The surface our binder covers is made of strands, a stretch of helix and the loops nearby. It offers a hydrophobic patch of leucine, valine and tyrosine side chains, along with a charged region where aspartates sit close to an arginine. It belongs to a Hedgehog/Intein (Hint) domain-containing protein from Alphaproteobacteria.

Here is the target sequence: MSCDLNNLSVLAYANGFTLWHYTTEDVDTDVDDADYFLDARDLLKVGDMILANTETAEASPKGGIFRVLAVSDTSVDVSNMTAVGATNT

And here is our starting minibinder, 92 residues long: SYQHLRLGNVEADARRKGDKWDVTIEETDEDGRTRTLKLTFPVDKFREISLDVDGSTVIVRITKKDGRVLVQRFPANANADSYEAEFARNLN

Folding the sequences together gives this model.
Amino acid sequence: MSCDLNNLSVLAYANGFTLWHYTTEDVDTDVDDADYFLDARDLLKVGDMILANTETAEASPKGGIFRVLAVSDTSVDVSNMTAVGATNT
Amino acid sequence: SYQHLRLGNVEADARRKGDKWDVTIEETDEDGRTRTLKLTFPVDKFREISLDVDGSTVIVRITKKDGRVLVQRFPANANADSYEAEFARNLN
Repeated sequence: MSCDLNNLSVLAYANGFTLWHYTTEDVDTDVDDADYFLDARDLLKVGDMILANTETAEASPKGGIFRVLAVSDTSVDVSNMTAVGATNT
Repeated sequence: SYQHLRLGNVEADARRKGDKWDVTIEETDEDGRTRTLKLTFPVDKFREISLDVDGSTVIVRITKKDGRVLVQRFPANANADSYEAEFARNLN
């Protein structure tokens, strides 16, 4: 399973840092696989963050943030997603 | 090759430097400070970089050798209708 590059966009950049948005129907635990963002390896840099909407076709879609941890010719290692808006009390 | 485009507060450059395409996006905020994004793409994987305008948005199209196209969008400020897009394209 791999990323859809049409759904990956720059939101903001400053100080050598890029904030991206990514939207997908895929599950956040598939998105954090090392080969998922491989096609974006020439765009993503270590230290970038990806604001994501995952599982967008589900009854309970998720939102969160991934951090780019490592980039190589064979992998893009991102963090597990840190959930945003998971607590609504 | 070389392309340059300015729309409002957004300026974009795309050029080939040896074995890489260099894309630079510069955005100026209302107090005159600039922020710069640099993207580089190896020419052995990427066939073409093109700059375009869609309304008040600067478009960067990045074409992979396999034909897939990445599109990045950089909105310019909303009061930019007095600005103009300028292409300088080197066809070599």

Every structure and outcome we discuss is a computed prediction, untested by experiment.

At the start, the binder's Leu37 and Phe74 rest against the target's Val10 and Tyr13, while its Phe41 and Leu70 cover target Leu43. Binder Gln72 hydrogen-bonds to the target's backbone, and a binder loop lies by target Arg41 and Asp42. Each trial makes one substitution in the best design so far, which we call the reference.

We begin in that binder loop with Phe46→Tyr, and predicted affinity rises sharply. The phenylalanine lies against target Asp42 but has no polar group to offer it. Tyrosine keeps the contact and adds a hydrogen bond to Asp42, which plausibly explains the gain. Elsewhere, binder Lys64 picks up a hydrogen bond to the backbone of target Asp39, and binder Ile25 eases off target Tyr13. This design becomes the reference.

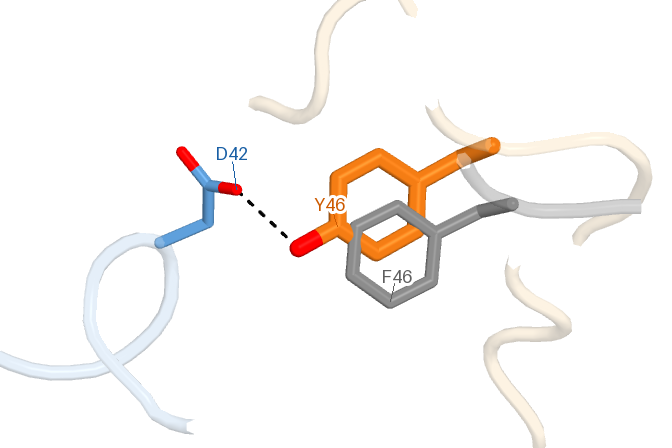
Phe46→Tyr beside target Asp42, with the old side chain in gray, the new one in orange and the target in blue. Dashes in these pictures mark polar contacts in a single prediction; the text counts only contacts that most of the models share.

Next comes Leu70→Phe, on the binder's seventh strand, which raises predicted affinity. Both side chains touch target Leu5 and Leu43, so the larger ring may simply fill that hydrophobic space better. Binder Leu37 loses contact with target Val10, and binder Lys45 loses a salt bridge to target Asp73, but the balance is favorable and we keep Phe70.

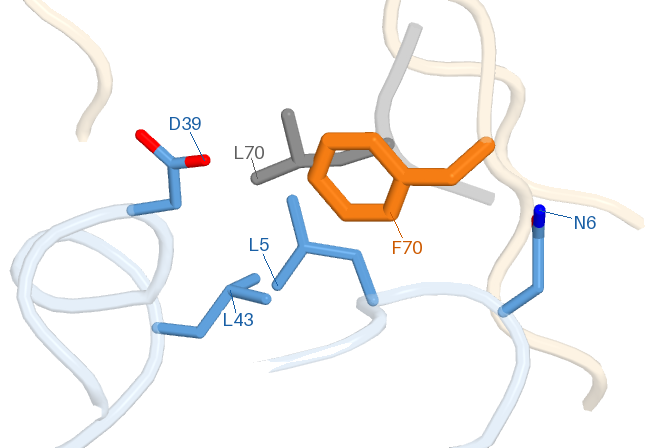
Leu70→Phe among target Leu5, Asn6, Asp39 and Leu43.

Back in the binder's loop, Lys45→Arg brings a rise in predicted affinity. The lysine sits against target Arg41, positive charge beside positive charge. Arginine has the same neighbor, but also forms salt bridges with target Asp42 and Asp73, and these probably outweigh the repulsion. The reference now carries Arg45, Tyr46 and Phe70.

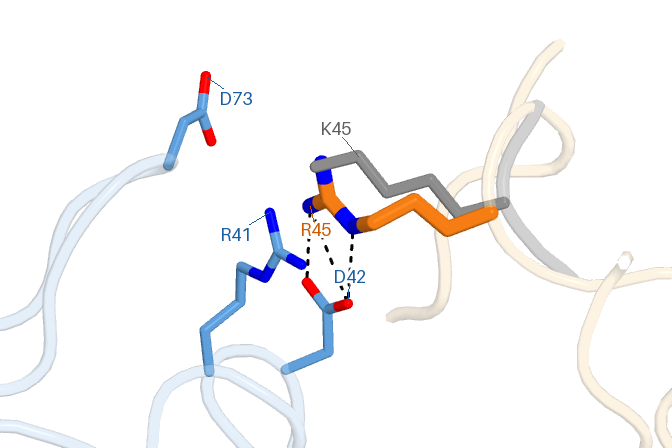
Lys45→Arg with target Arg41, Asp42 and Asp73.

With Ile25→Lys, on the binder's third strand, predicted affinity falls steeply. The isoleucine only grazes target Tyr13, and the variant cannot be placed reliably on the target, so we have no new contacts to read. Perhaps the charge disturbs the binder's own packing. Ile25 stays.

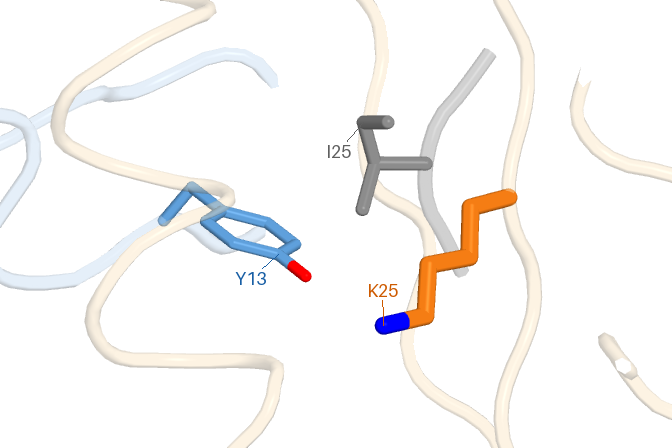
Ile25→Lys near target Tyr13, with the variant laid onto the reference's pose.

Phe70→Tyr leaves predicted affinity about where it is. Either ring on the binder sits against target Leu5 and Leu43, and the added hydroxyl finds no steady partner. We stay with phenylalanine.

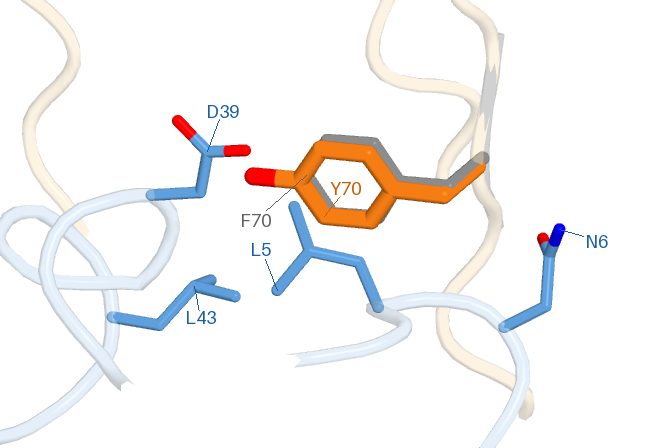
Phe70→Tyr among target Leu5, Asn6, Asp39 and Leu43.

Along the same strand we try Gln72→Met, and predicted affinity falls. The glutamine hydrogen-bonds to the backbone of target Leu8 and Val10, whereas methionine merely leans on Val10. Binder Phe70 gains contact with target Leu8 and Trp20, but binder Lys64 loses its salt bridge to target Asp39, and binder Phe74 comes off Val10. The added packing seems a poor exchange for the amide's bonds, and Gln72 remains.

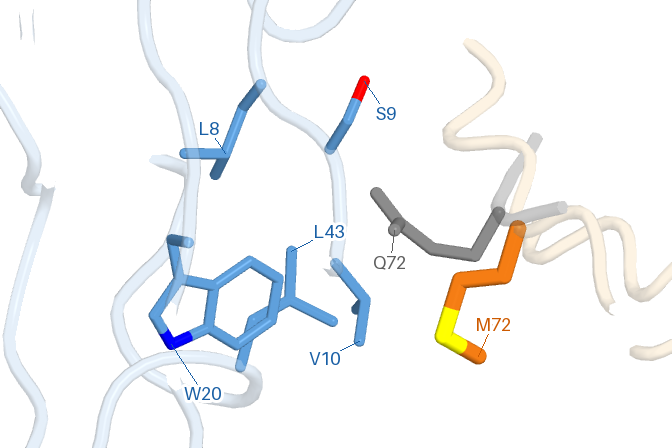
Gln72→Met with target Leu8, Ser9, Val10, Trp20 and Leu43.

After Phe74→Leu, also on the seventh strand, predicted affinity is essentially unchanged. The smaller side chain still reaches target Val10 but gives up target Tyr13, suggesting that this particular ring contact is dispensable. The reference keeps Phe74.

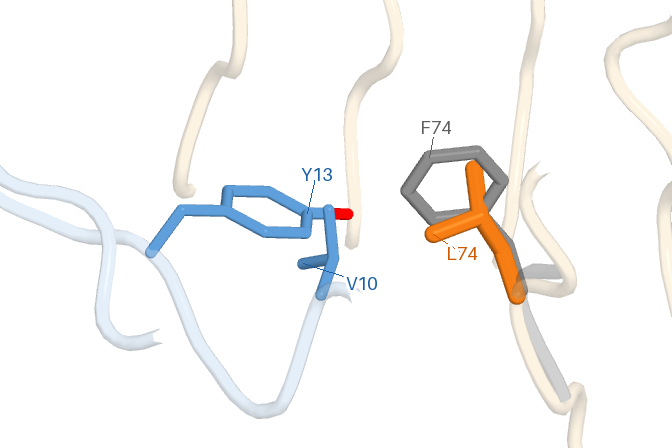
Phe74→Leu beside target Val10 and Tyr13.

Arg68→Lys, earlier in that strand, makes little difference to predicted affinity. The arginine forms a salt bridge with target Asp39, while the lysine has no lasting target contact. Binder Arg35 also leaves target Ala14, and binder Lys64 loses its bond to the Asp39 backbone. The contacts do not explain why these losses cost so little. We retain Arg68.

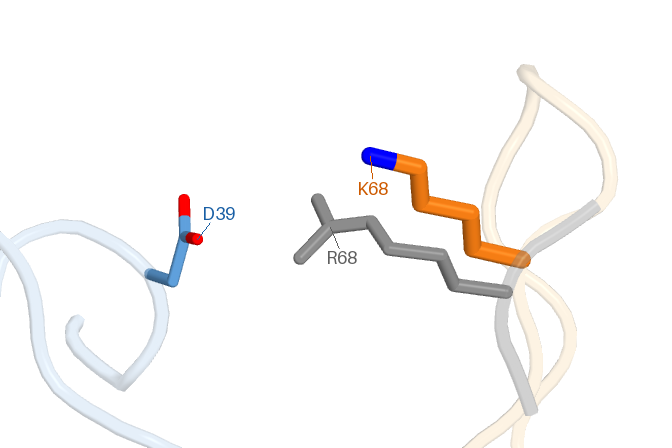
Arg68→Lys beside target Asp39.

On the binder's fourth strand we make Thr40→His, and predicted affinity holds steady. Both residues only brush target Asp42, so the interface hardly changes, and the reference stands.

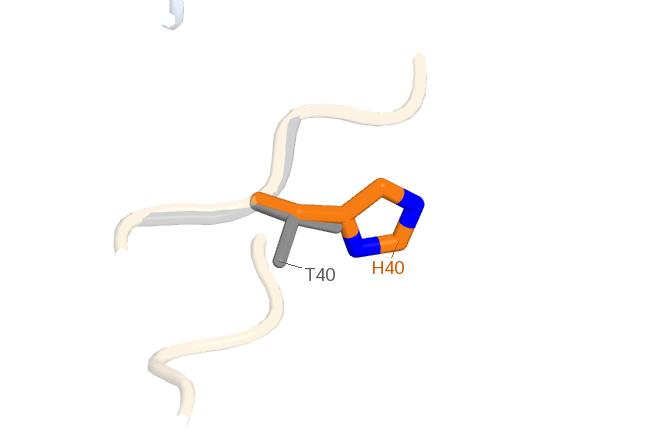
Thr40→His, with no target residue close enough to be drawn.

Thr36→Trp, on the same strand, leaves predicted affinity level. The threonine scarcely reaches target Tyr13. Tryptophan lies against target Asn15 and Gly16 and hydrogen-bonds to Asn15 through both backbone and side chain, while binder Arg35 loses touch with target Ala14. A richer set of contacts need not make a better design, and we keep Thr36.

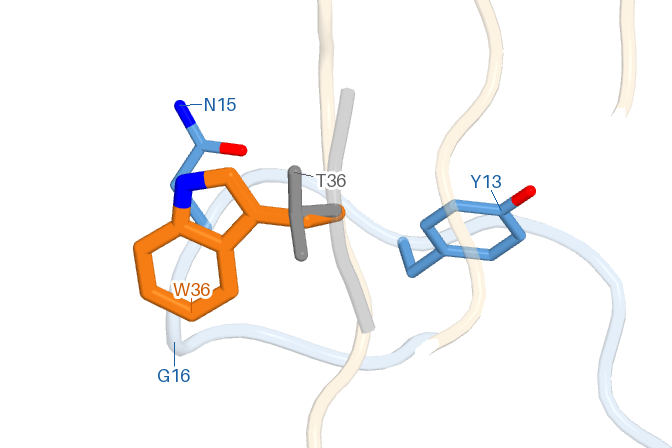
Thr36→Trp with target Tyr13, Asn15 and Gly16.

With Glu26→Ala, on the binder's third strand, predicted affinity hardly moves. Neither residue does more than skim target Tyr13, so the carboxylate appears to contribute little. The reference is unchanged.

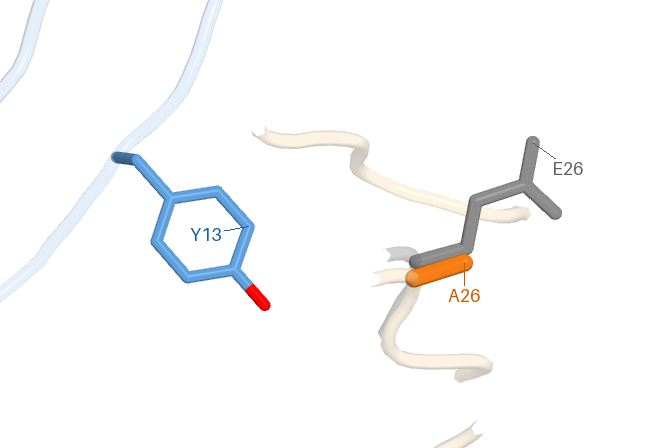
Glu26→Ala near target Tyr13.

Now we try Thr40→Asn, and predicted affinity stays much the same. Like threonine and histidine, asparagine makes only glancing contact with target Asp42. This binder position seems peripheral, and threonine stays.

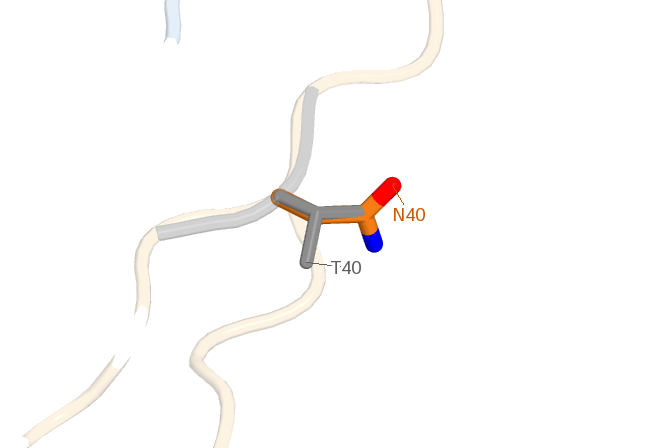
Thr40→Asn, with no target residue near enough to appear.

Gln72→Tyr produces a large fall in predicted affinity. The hydrogen bonds to the backbone of target Leu8 and Val10 disappear, and the ring settles against target Leu43. Binder Phe70 gains contact with target Asn6, and binder Arg35 loses target Ala14. Methionine and tyrosine forfeit the same bonds, which points to a shared cause, and tyrosine's bulk may add to the cost. We keep the glutamine.

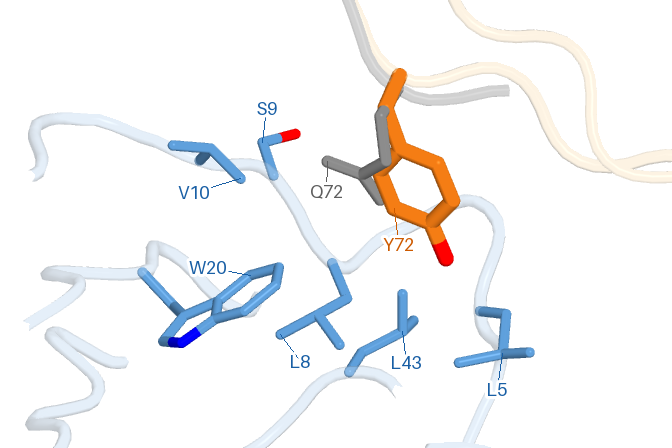
Gln72→Tyr among target Leu5, Leu8, Ser9, Val10, Trp20 and Leu43.

For Leu39→Lys, on the binder's fourth strand, predicted affinity shows no real change. Leucine packs against target Leu43, whereas lysine hydrogen-bonds to that residue's backbone. Binder Arg35 comes off target Ala14, and the backbone of binder Lys38 loses its bond to target Lys45. The gain and losses may roughly cancel, and Leu39 remains.

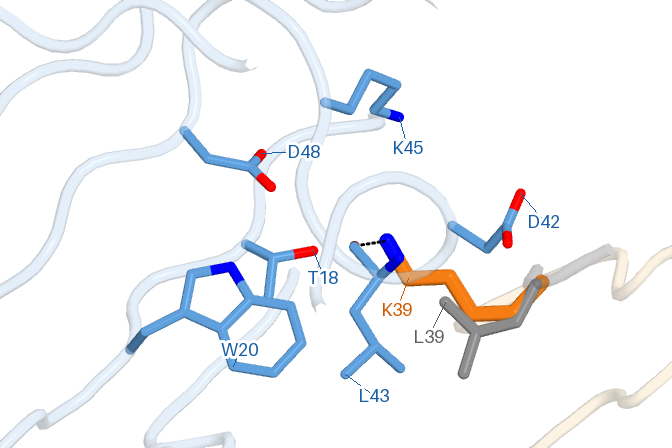
Leu39→Lys with target Thr18, Trp20, Asp42, Leu43, Lys45 and Asp48.

When we make Glu27→Phe, on the binder's third strand, predicted affinity falls a long way. In the reference, the glutamate hardly meets target Tyr13, while the new ring packs against it. That contact does not account for the fall, and we stay with Glu27.

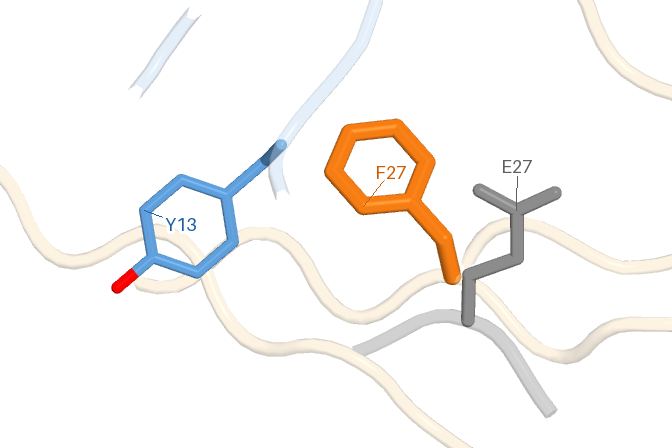
Glu27→Phe beside target Tyr13.

With Phe74→Trp, predicted affinity falls sharply. Tryptophan still touches target Val10 and Tyr13, but binder Gln72 loses its hydrogen bond to the Val10 backbone, and binder Arg35 leaves target Ala14. Since the smaller leucine is tolerated here, the larger ring may be pushing its neighbors out of place. Phe74 stays.

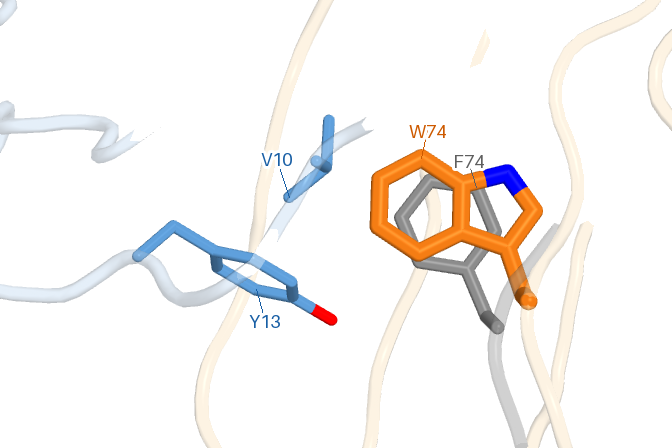
Phe74→Trp beside target Val10 and Tyr13.

Our best design therefore combines Phe46→Tyr, Leu70→Phe and Lys45→Arg. Its interface is modelled with confidence, and its predicted affinity is far above that of the start.

Here is its sequence: SYQHLRLGNVEADARRKGDKWDVTIEETDEDGRTRTLKLTFPVDRYREISLDVDGSTVIVRITKKDGRVFVQRFPANANADSYEAEFARNLN

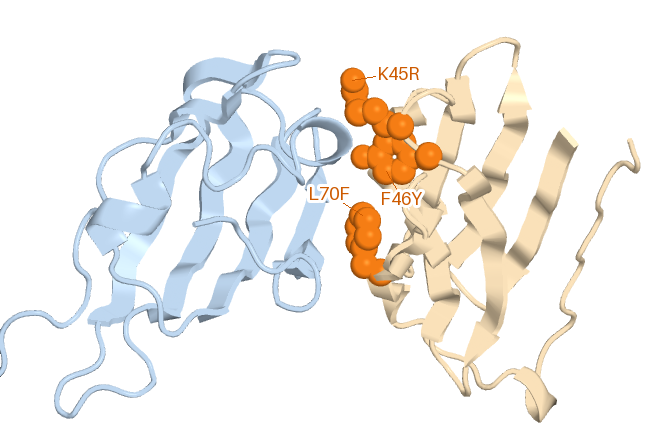
The whole final complex, with the target in pale blue, the binder in pale orange and the substituted side chains as orange spheres.

So what does this target want from a binder? In the charged region, the predictions favor partners for the target's aspartates: a tyrosine at binder position 46 that both packs against and hydrogen-bonds to Asp42, and an arginine at 45 that bridges Asp42 and Asp73. Over target Leu5 and Leu43, they favor an aromatic ring at binder position 70, with phenylalanine and tyrosine about equal. Along the target's strand, they favor glutamine at binder position 72, bonded to the backbone of Leu8 and Val10, and a moderately sized hydrophobic residue, phenylalanine or leucine, at 74.

The substitutions tried at binder positions 26, 36, 39, 40 and 68 make little difference. What the predictions warn against is trading the binder's Gln72 hydrogen bonds for packing, enlarging position 74 to tryptophan, or placing lysine at 25 or phenylalanine at 27, where even a residue that hardly meets the target can be costly to replace.